The target is a cytochrome c domain-containing protein from Bacteroidota, and the sequence used may cover just one domain. Its site combines a helical face with a neighbouring loop.

Target sequence: MRIKLAIFGLGLMLLSNFSNAQTSVQGKSKQMLNGKKVYDMYCQACHQADGNGVPRLNPPLAGTVYVTGSKTRLIDIVLNGLTDPIEINGEEYNNPMAAHSFLTDQQIADVLTYIRNSFGNKAGTVSVAEVKKQRAKK

Starting design, an 85-residue minibinder: MTDKQVDRAEELTDKLERDGRLTKKEEDEQFELIFEAFAATDDEETKEQLKAIFAELMHHGSLPRRSRRKLRRILRETRRIVRAQ

Here is the predicted structure of the unmutated complex.
Amino acid sequence: MRIKLAIFGLGLMLLSNFSNAQTSVQGKSKQMLNGKKVYDMYCQACHQADGNGVPRLNPPLAGTVYVTGSKTRLIDIVLNGLTDPIEINGEEYNNPMAAHSFLTDQQIADVLTYIRNSFGNKAGTVSVAEVKKQRAKK
Amino acid sequence: MTDKQVDRAEELTDKLERDGRLTKKEEDEQFELIFEAFAATDDEETKEQLKAIFAELMHHGSLPRRSRRKLRRILRETRRIVRAQ
């Protein structure tokens, strides 16, 4: 892995003037693809394929300040779960969401990027560094 | 998914059956290996079975015998798929 990564990294640097924009676009696109796999495995059963959730049980992910607002709050919800009641669009949701701290930092970054840019959301990416920072807090 | 990863997933399943529990690190390992099996297959039935196995582990901390057999069968089939490609 290290030798192969060094070779690929060096090749990428040699092409950096032509590839930097492509690498950035591929980075978000890769997060969306991998994030969808994480979503399908761990999130879809509750939040559904369309992100609309289940009324009074599992909240929608489309257009809510919980998804498109603070990244740190969203990361904390995934890491630690959510047991407090919340209200979205006039519906109360008091069904606890279990902690998902077993997900790697990369998996959380990818799935939250997917969620924040799916279901009609346009809220930008979540990086591994942002997740790592939140996981390190007590 | 590699042969070593399948071996490790089987080892953790055996330990769970034998000991009734895994450490937190071992649970995280098992979840990651189940995800890799999920990501490695295009078969929708297998994907649904892996999601159900994950849900059982998440909610109960253990697997009944039928689900352990199912997981072992899925892991062996995943190994065959990976070796064929």
């Amino acid at each position: 892995m290290r030798i192969k990564l060094a070779i690929f990294g060096l090749g990428l640097m040699l092409l950096s003037n032509f590839s930097n924009a492509q690498t950035s676009v591929q980075g978000k696109s890769k997060q969306m693809l991998n994030g969808k796999k994480v979503y399908d495995m761990y999130c879809q059963a509750c939040h559904q394929a369309d992100g609309n959730g289940v009324p009074r049980l599992n909240p929608p992910l489309a257009g809510t300040v919980y998804v498109t607002g603070s990244k740190t709050r969203l990361i904390d919800i995934v890491l630690n779960g959510l047991t407090d009641p919340i209200e979205i669009n006039g519906e109360e949701y008091n069904n606890p969401m279990a902690a998902h701290s077993f997900l790697t930092d990369q998996q959380i970054a990818d799935v939250l990027t997917y969620i924040r840019n799916s279901f009609g959301n346009k809220a930008g990416t979540v990086s591994v560094a942002e997740v790592k920072k939140q996981r390190a807090k007590k | 998914m590699t042969d070593k990863q399948v071996d490790r997933a089987e080892e953790l399943t055996d330990k769970l059956e034998r000991d009734g529990r895994l450490t937190k690190k071992e649970e995280d390992e098992q979840f990651e290996l189940i995800f890799e099996a999920f990501a490695a297959t295009d078969d929708e039935e297998t994907k649904e079975q892996l999601k159900a196995i994950f849900a059982e582990l998440m909610h109960h901390g253990s697997l009944p015998r039928r689900s352990r057999r199912k997981l072992r069968r899925i892991l062996r089939e995943t190994r065959r798929i990976v070796r064929a490609q």

The target's helical face runs from K37 to A45, and the loop from A98 to T104, with Q107 just beyond. At the start, binder helix 2 meets this surface through D28, F31, F35 and F38, and helix 3 through K51, F54 and M58.

All structures and outcomes here are computed predictions, not experimental measurements. Each step edits the binder and is compared with the working design, the best so far.

## Step 1: K51M

K51M ranks worse and is dropped. Binder K51, on helix 3, rests against target M41, while the variant has no reliable pose. Methionine keeps a long side chain but loses the charged tip, which may be useful near target D40 and Q44.

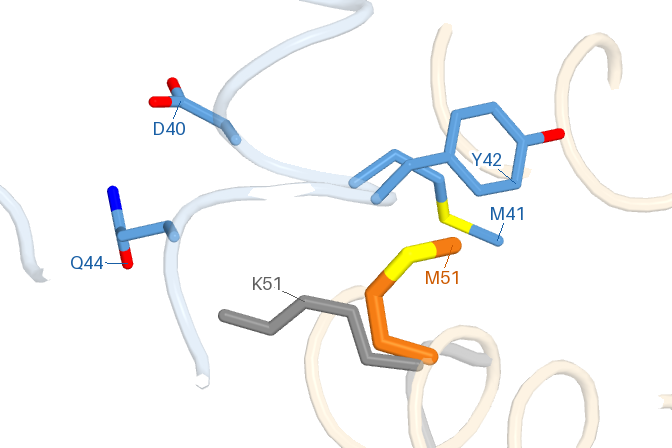
K51M overlaid on the earlier pose, with the old side chain gray, the new one orange, and target D40, M41, Y42 and Q44 blue. Here and below, any dashes link polar atoms that lie close in one sampled model; a bond that most other predictions lack is treated as absent in the text.

## Step 2: E32Q and M58Q

With E32Q and M58Q together, predicted affinity is far higher, and both enter the working design. On helix 2, E32 only grazes target T104, whereas Q32 hydrogen-bonds to target Q107 and the backbone of F102. An amide can donate hydrogen bonds as a carboxylate cannot, which may explain the fit. On helix 3, M58 lies against target F102, while Q58 just brushes A98, A99, H100 and F102. The new bonds are a plausible source of the gain, but neither edit is tested alone.

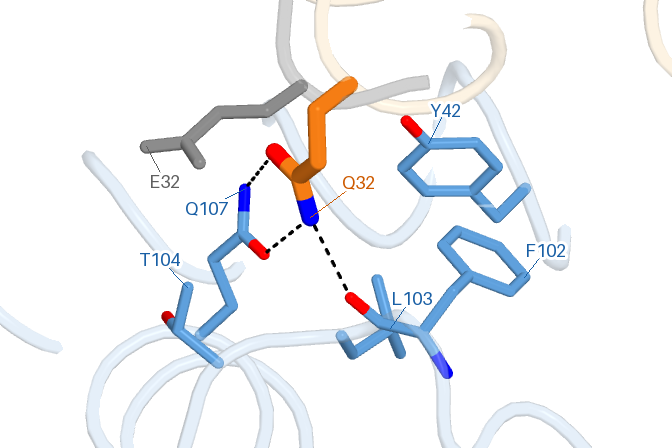
E32Q beside target Y42, F102, L103, T104 and Q107.

## Step 3: D3E and T41S

D3E and T41S leave the ranking essentially unchanged and are not kept. Binder position 3 is on helix 1 and position 41 in a loop. Neither holds a lasting contact with the target before or after these conservative swaps.

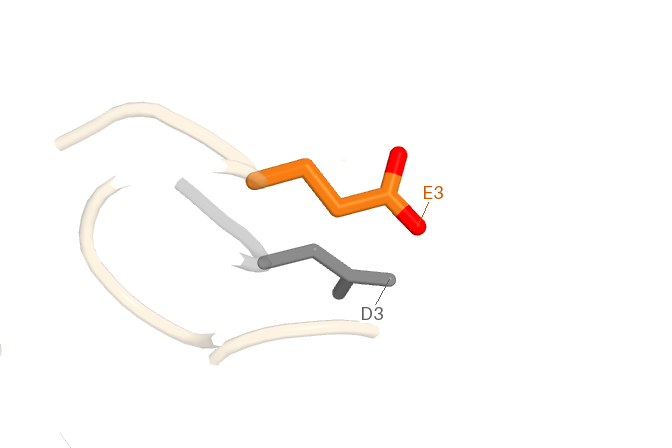
D3E, with no target residue near enough to draw.

## Step 4: F54L

F54L ranks far lower, so phenylalanine stays. From helix 3, F54 touches target M41, Y42 and F102, bridging the helical face and the loop. The leucine variant cannot be placed with confidence. Its side chain is still hydrophobic, but perhaps too small to span the two.

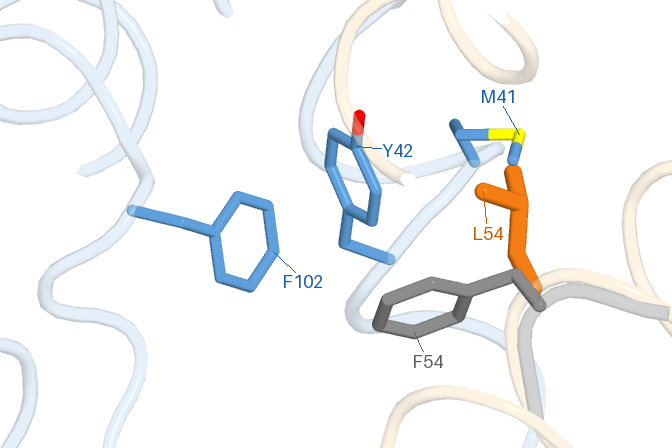
F54L overlaid on the earlier pose, with target M41, Y42 and F102.

## Step 5: Q32Y

Predicted affinity is far lower with Q32Y, which is discarded. The edit removes the amide that bonds to target Q107 and the F102 backbone, and no dependable pose emerges. A bulky ring probably cannot put its hydroxyl where those partners need it.

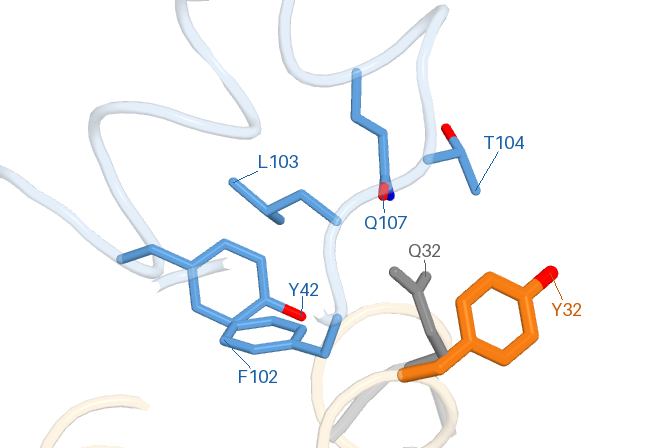
Q32Y overlaid on the earlier pose, with target Y42, F102, L103, T104 and Q107.

## Step 6: D28V

D28V ranks much worse and is set aside. D28, on helix 2, sits against target F102; with valine, the binder's placement is uncertain. A nonpolar side chain might seem a natural partner for that ring, so the contact alone does not explain the loss.

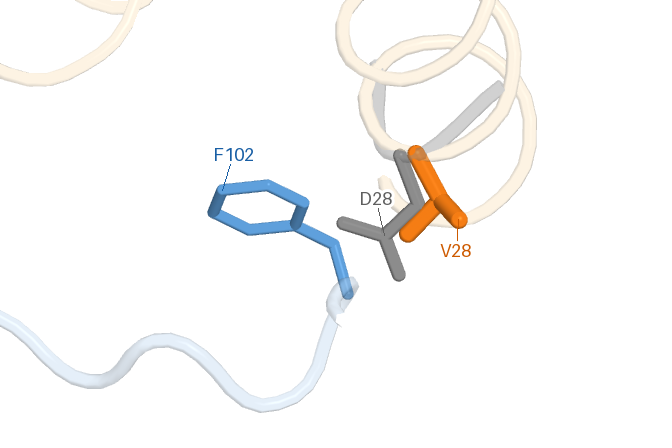
D28V overlaid on the earlier pose, with target F102.

## Step 7: I34M

I34M ranks higher and joins the working design. On helix 2, I34 scarcely reaches target M41, while M34 settles against it. The longer, unbranched side chain likely closes a gap in the hydrophobic packing.

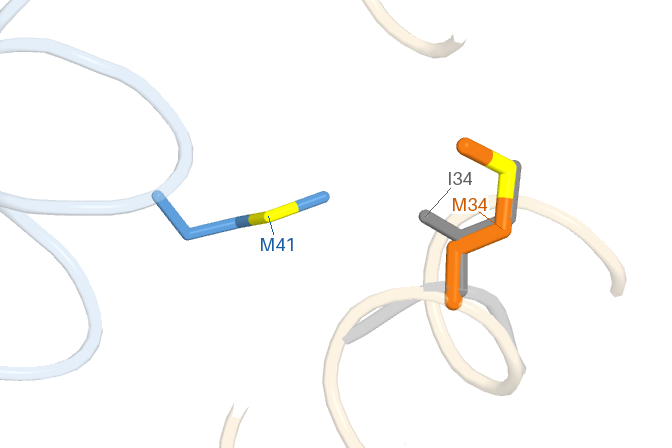
I34M beside target M41.

## Step 8: F31I and M34W

The pair F31I and M34W ranks lower, and neither is kept. On helix 2, I31 retains the hydrogen bond from its backbone to target Y42 and the contact with F102, and adds packing against Y42. W34 only skims target M41, which M34 meets closely. Elsewhere, binder K51 gains contact with target D40 and binder Q58 bonds to target H100, but binder F54 loses target M41. Looser packing around M41 may outweigh the gains, though the two edits cannot be separated.

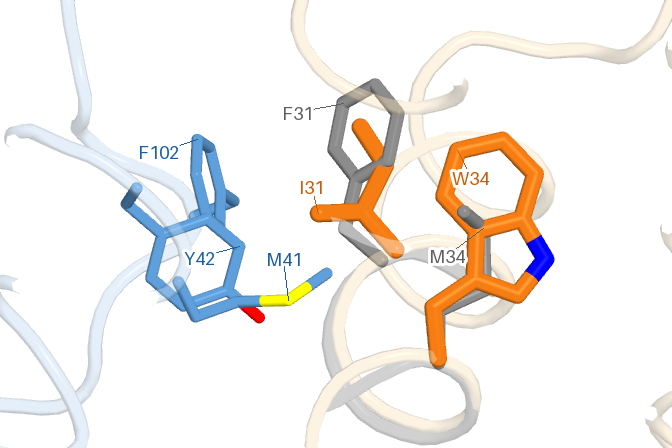
F31I and M34W beside target M41, Y42 and F102.

## Step 9: D28L

D28L gives far lower predicted affinity, so aspartate remains. Where D28 leans on target F102, leucine yields no trustworthy pose. Both nonpolar replacements fare badly, suggesting that charge or polarity matters here in a way the contacts do not show.

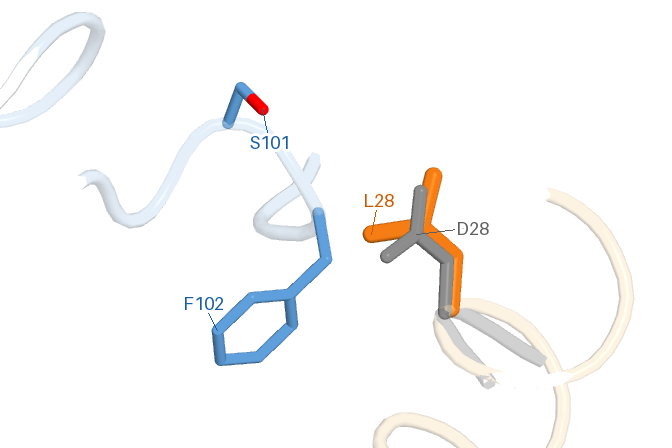
D28L overlaid on the earlier pose, with target S101 and F102.

## Step 10: F31H and F35Y

Together, F31H and F35Y rank far worse and are dropped. Binder H31 still meets target F102, but its backbone hydrogen bond to Y42 is gone. Y35, also on helix 2, covers target K37, V38, M41 and Y42 just as F35 does. Both edits bring polar groups into a largely nonpolar patch, and either or both could carry the cost.

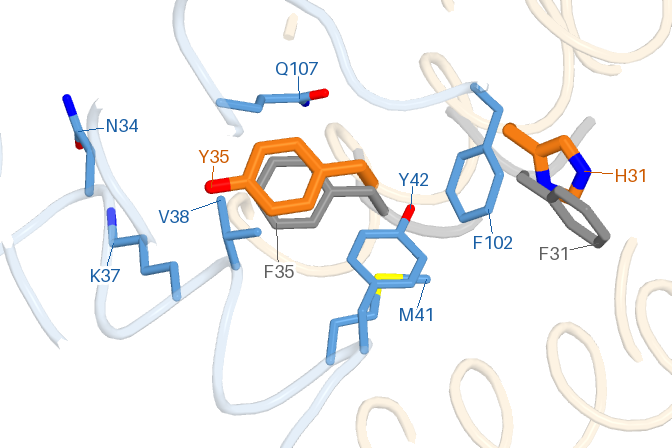
F31H and F35Y beside target N34, K37, V38, M41, Y42, F102 and Q107.

## Step 11: F35V

With F35V, the design ranks far lower and is not retained. Binder F35 spreads across target K37, V38, M41 and Y42, while the valine variant finds no convincing pose. A short, branched side chain probably leaves much of that surface uncovered.

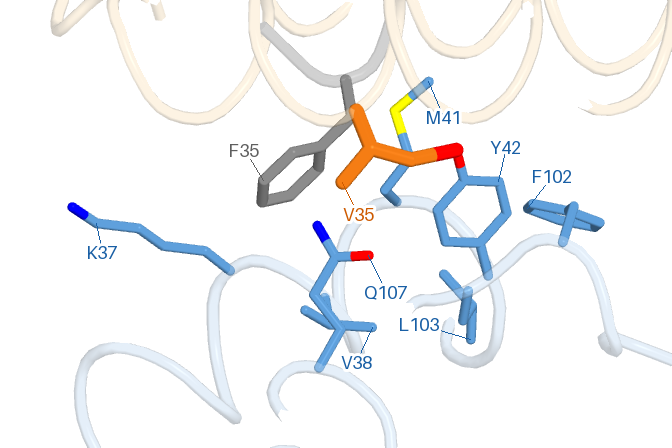
F35V with target K37, V38, M41, Y42, F102, L103 and Q107.

## Step 12: F35H

F35H ranks much worse, leaving the working design as it is. The broad contact of F35 with the target helix gives way to an uncertain placement. Histidine is smaller and more polar, so a flat ring alone appears insufficient.

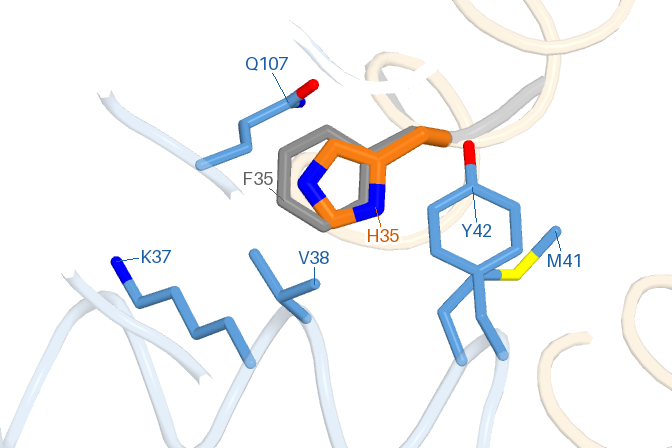
F35H overlaid on the earlier pose, with target K37, V38, M41, Y42 and Q107.

## Step 13: F35E

For F35E, predicted affinity is far lower, and F35 stays. No reliable pose is found. Glutamate could in principle pair with target K37, but it would put a charge where phenylalanine covers V38, M41 and Y42. The variants at this position together point to a need for a large, nonpolar side chain.

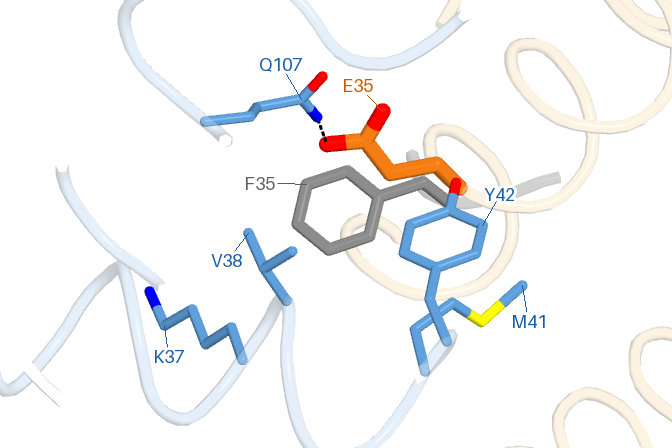
F35E with target K37, V38, M41, Y42 and Q107.

## Step 14: F31L

F31L ranks far lower and is discarded. Like F31, binder L31 hydrogen-bonds through its backbone to target Y42 and touches F102, so the contacts do not account for the drop. A phenyl ring may fit these aromatic neighbours more closely, consistent with the lower ranks of the pairs containing I31 and H31.

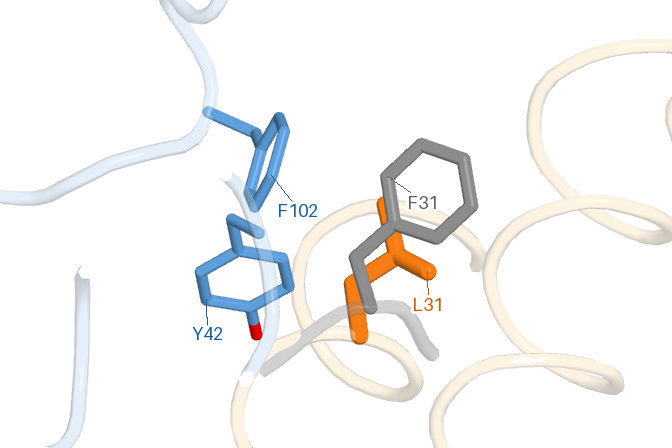
F31L beside target Y42 and F102.

## Step 15: F38L and F54V

Predicted affinity is much lower with F38L and F54V, and neither is carried forward. F38, on helix 2, lies over target D40 and M41, while binder F54 spans target M41, Y42 and F102. With both rings removed, the binder has no well-defined placement. Lost packing around M41 is a likely cause, but the share due to F38L is unknown.

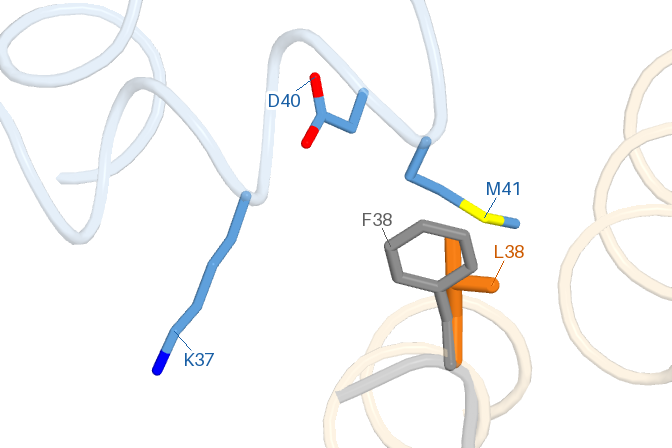
F38L overlaid on the earlier pose, with target K37, D40 and M41.

## Step 16: F54I

F54I ranks far worse and is set aside. Isoleucine, like leucine, gives no dependable pose in place of the ring's contacts with target M41, Y42 and F102. Hydrophobicity seems not to be enough without the reach and flat face of phenylalanine.

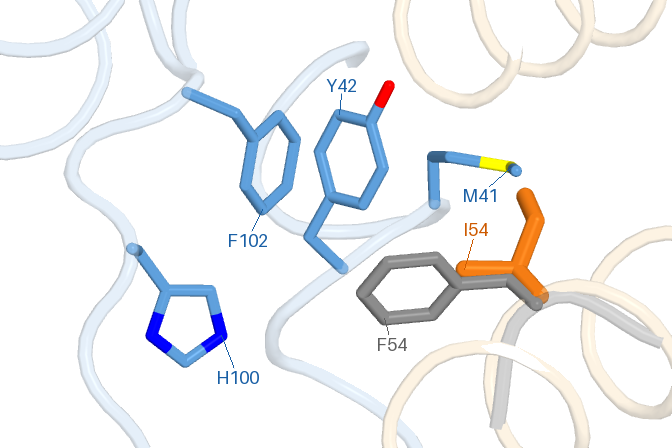
F54I overlaid on the earlier pose, with target M41, Y42, H100 and F102.

## Step 17: L50E

L50E ranks lower, so leucine is retained. In the working design, L50 on helix 3 nestles against target M41, which E50 hardly touches. A carboxylate is presumably a poor neighbour for methionine and prefers the solvent.

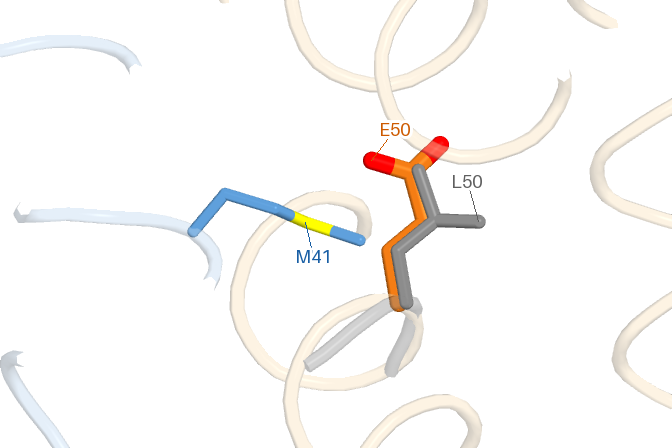
L50E beside target M41.

## Step 18: A55L

With A55L, predicted affinity is higher, and the edit is kept. A55, on helix 3, has no persistent target contact, and L55 only brushes target A45. Nearby, binder Q58 now rests against target A98 and hydrogen-bonds to the backbone of A99. The benefit may be partly indirect, with leucine adjusting how helix 3 meets the loop.

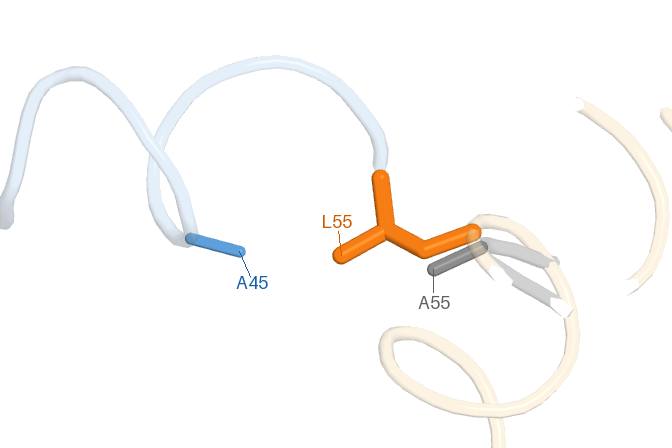
A55L beside target A45.

## The final design

The best design of the series carries E32Q, I34M, A55L and M58Q. It ranks far better than the start, and its interface is predicted with confidence.

Final sequence: MTDKQVDRAEELTDKLERDGRLTKKEEDEQFQLMFEAFAATDDEETKEQLKAIFLELQHHGSLPRRSRRKLRRILRETRRIVRAQ

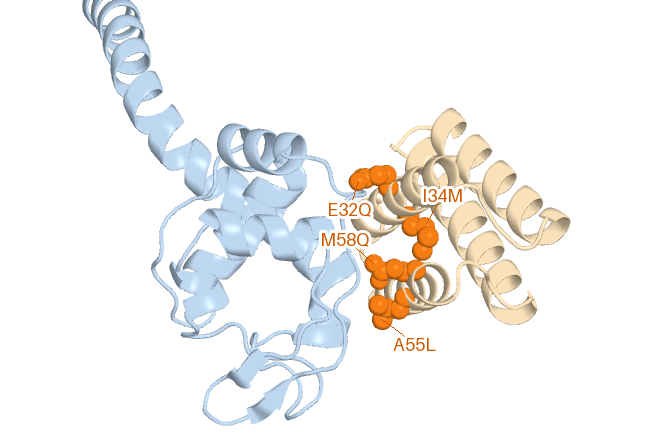
The whole final complex, with the target pale blue, the binder pale orange, and side chains that differ from the start as orange spheres.

## What this target wants

The predictions favor a phenylalanine core on the binder: F31 against target Y42 and F102, F35 across target K37, V38, M41 and Y42, and F54 bridging target M41, Y42 and F102. They also favor close nonpolar packing around target M41, from a flexible methionine at binder position 34 and leucine at 50. Binder F38 joins this packing, though it is never edited alone, and leucine is preferred to alanine at 55.

At the edges, the favored design uses polar side chains. Binder Q32 bonds to target Q107 and the F102 backbone, and binder Q58 to the target's A99 backbone. Binder K51 lies along target M41 and bonds to Q44, while binder D28 sits beside target F102.

The changes to avoid, by these predictions, are smaller or more polar replacements for the core rings, a bulky ring at 32, an acid at 50, and nonpolar substitutes for D28 or K51.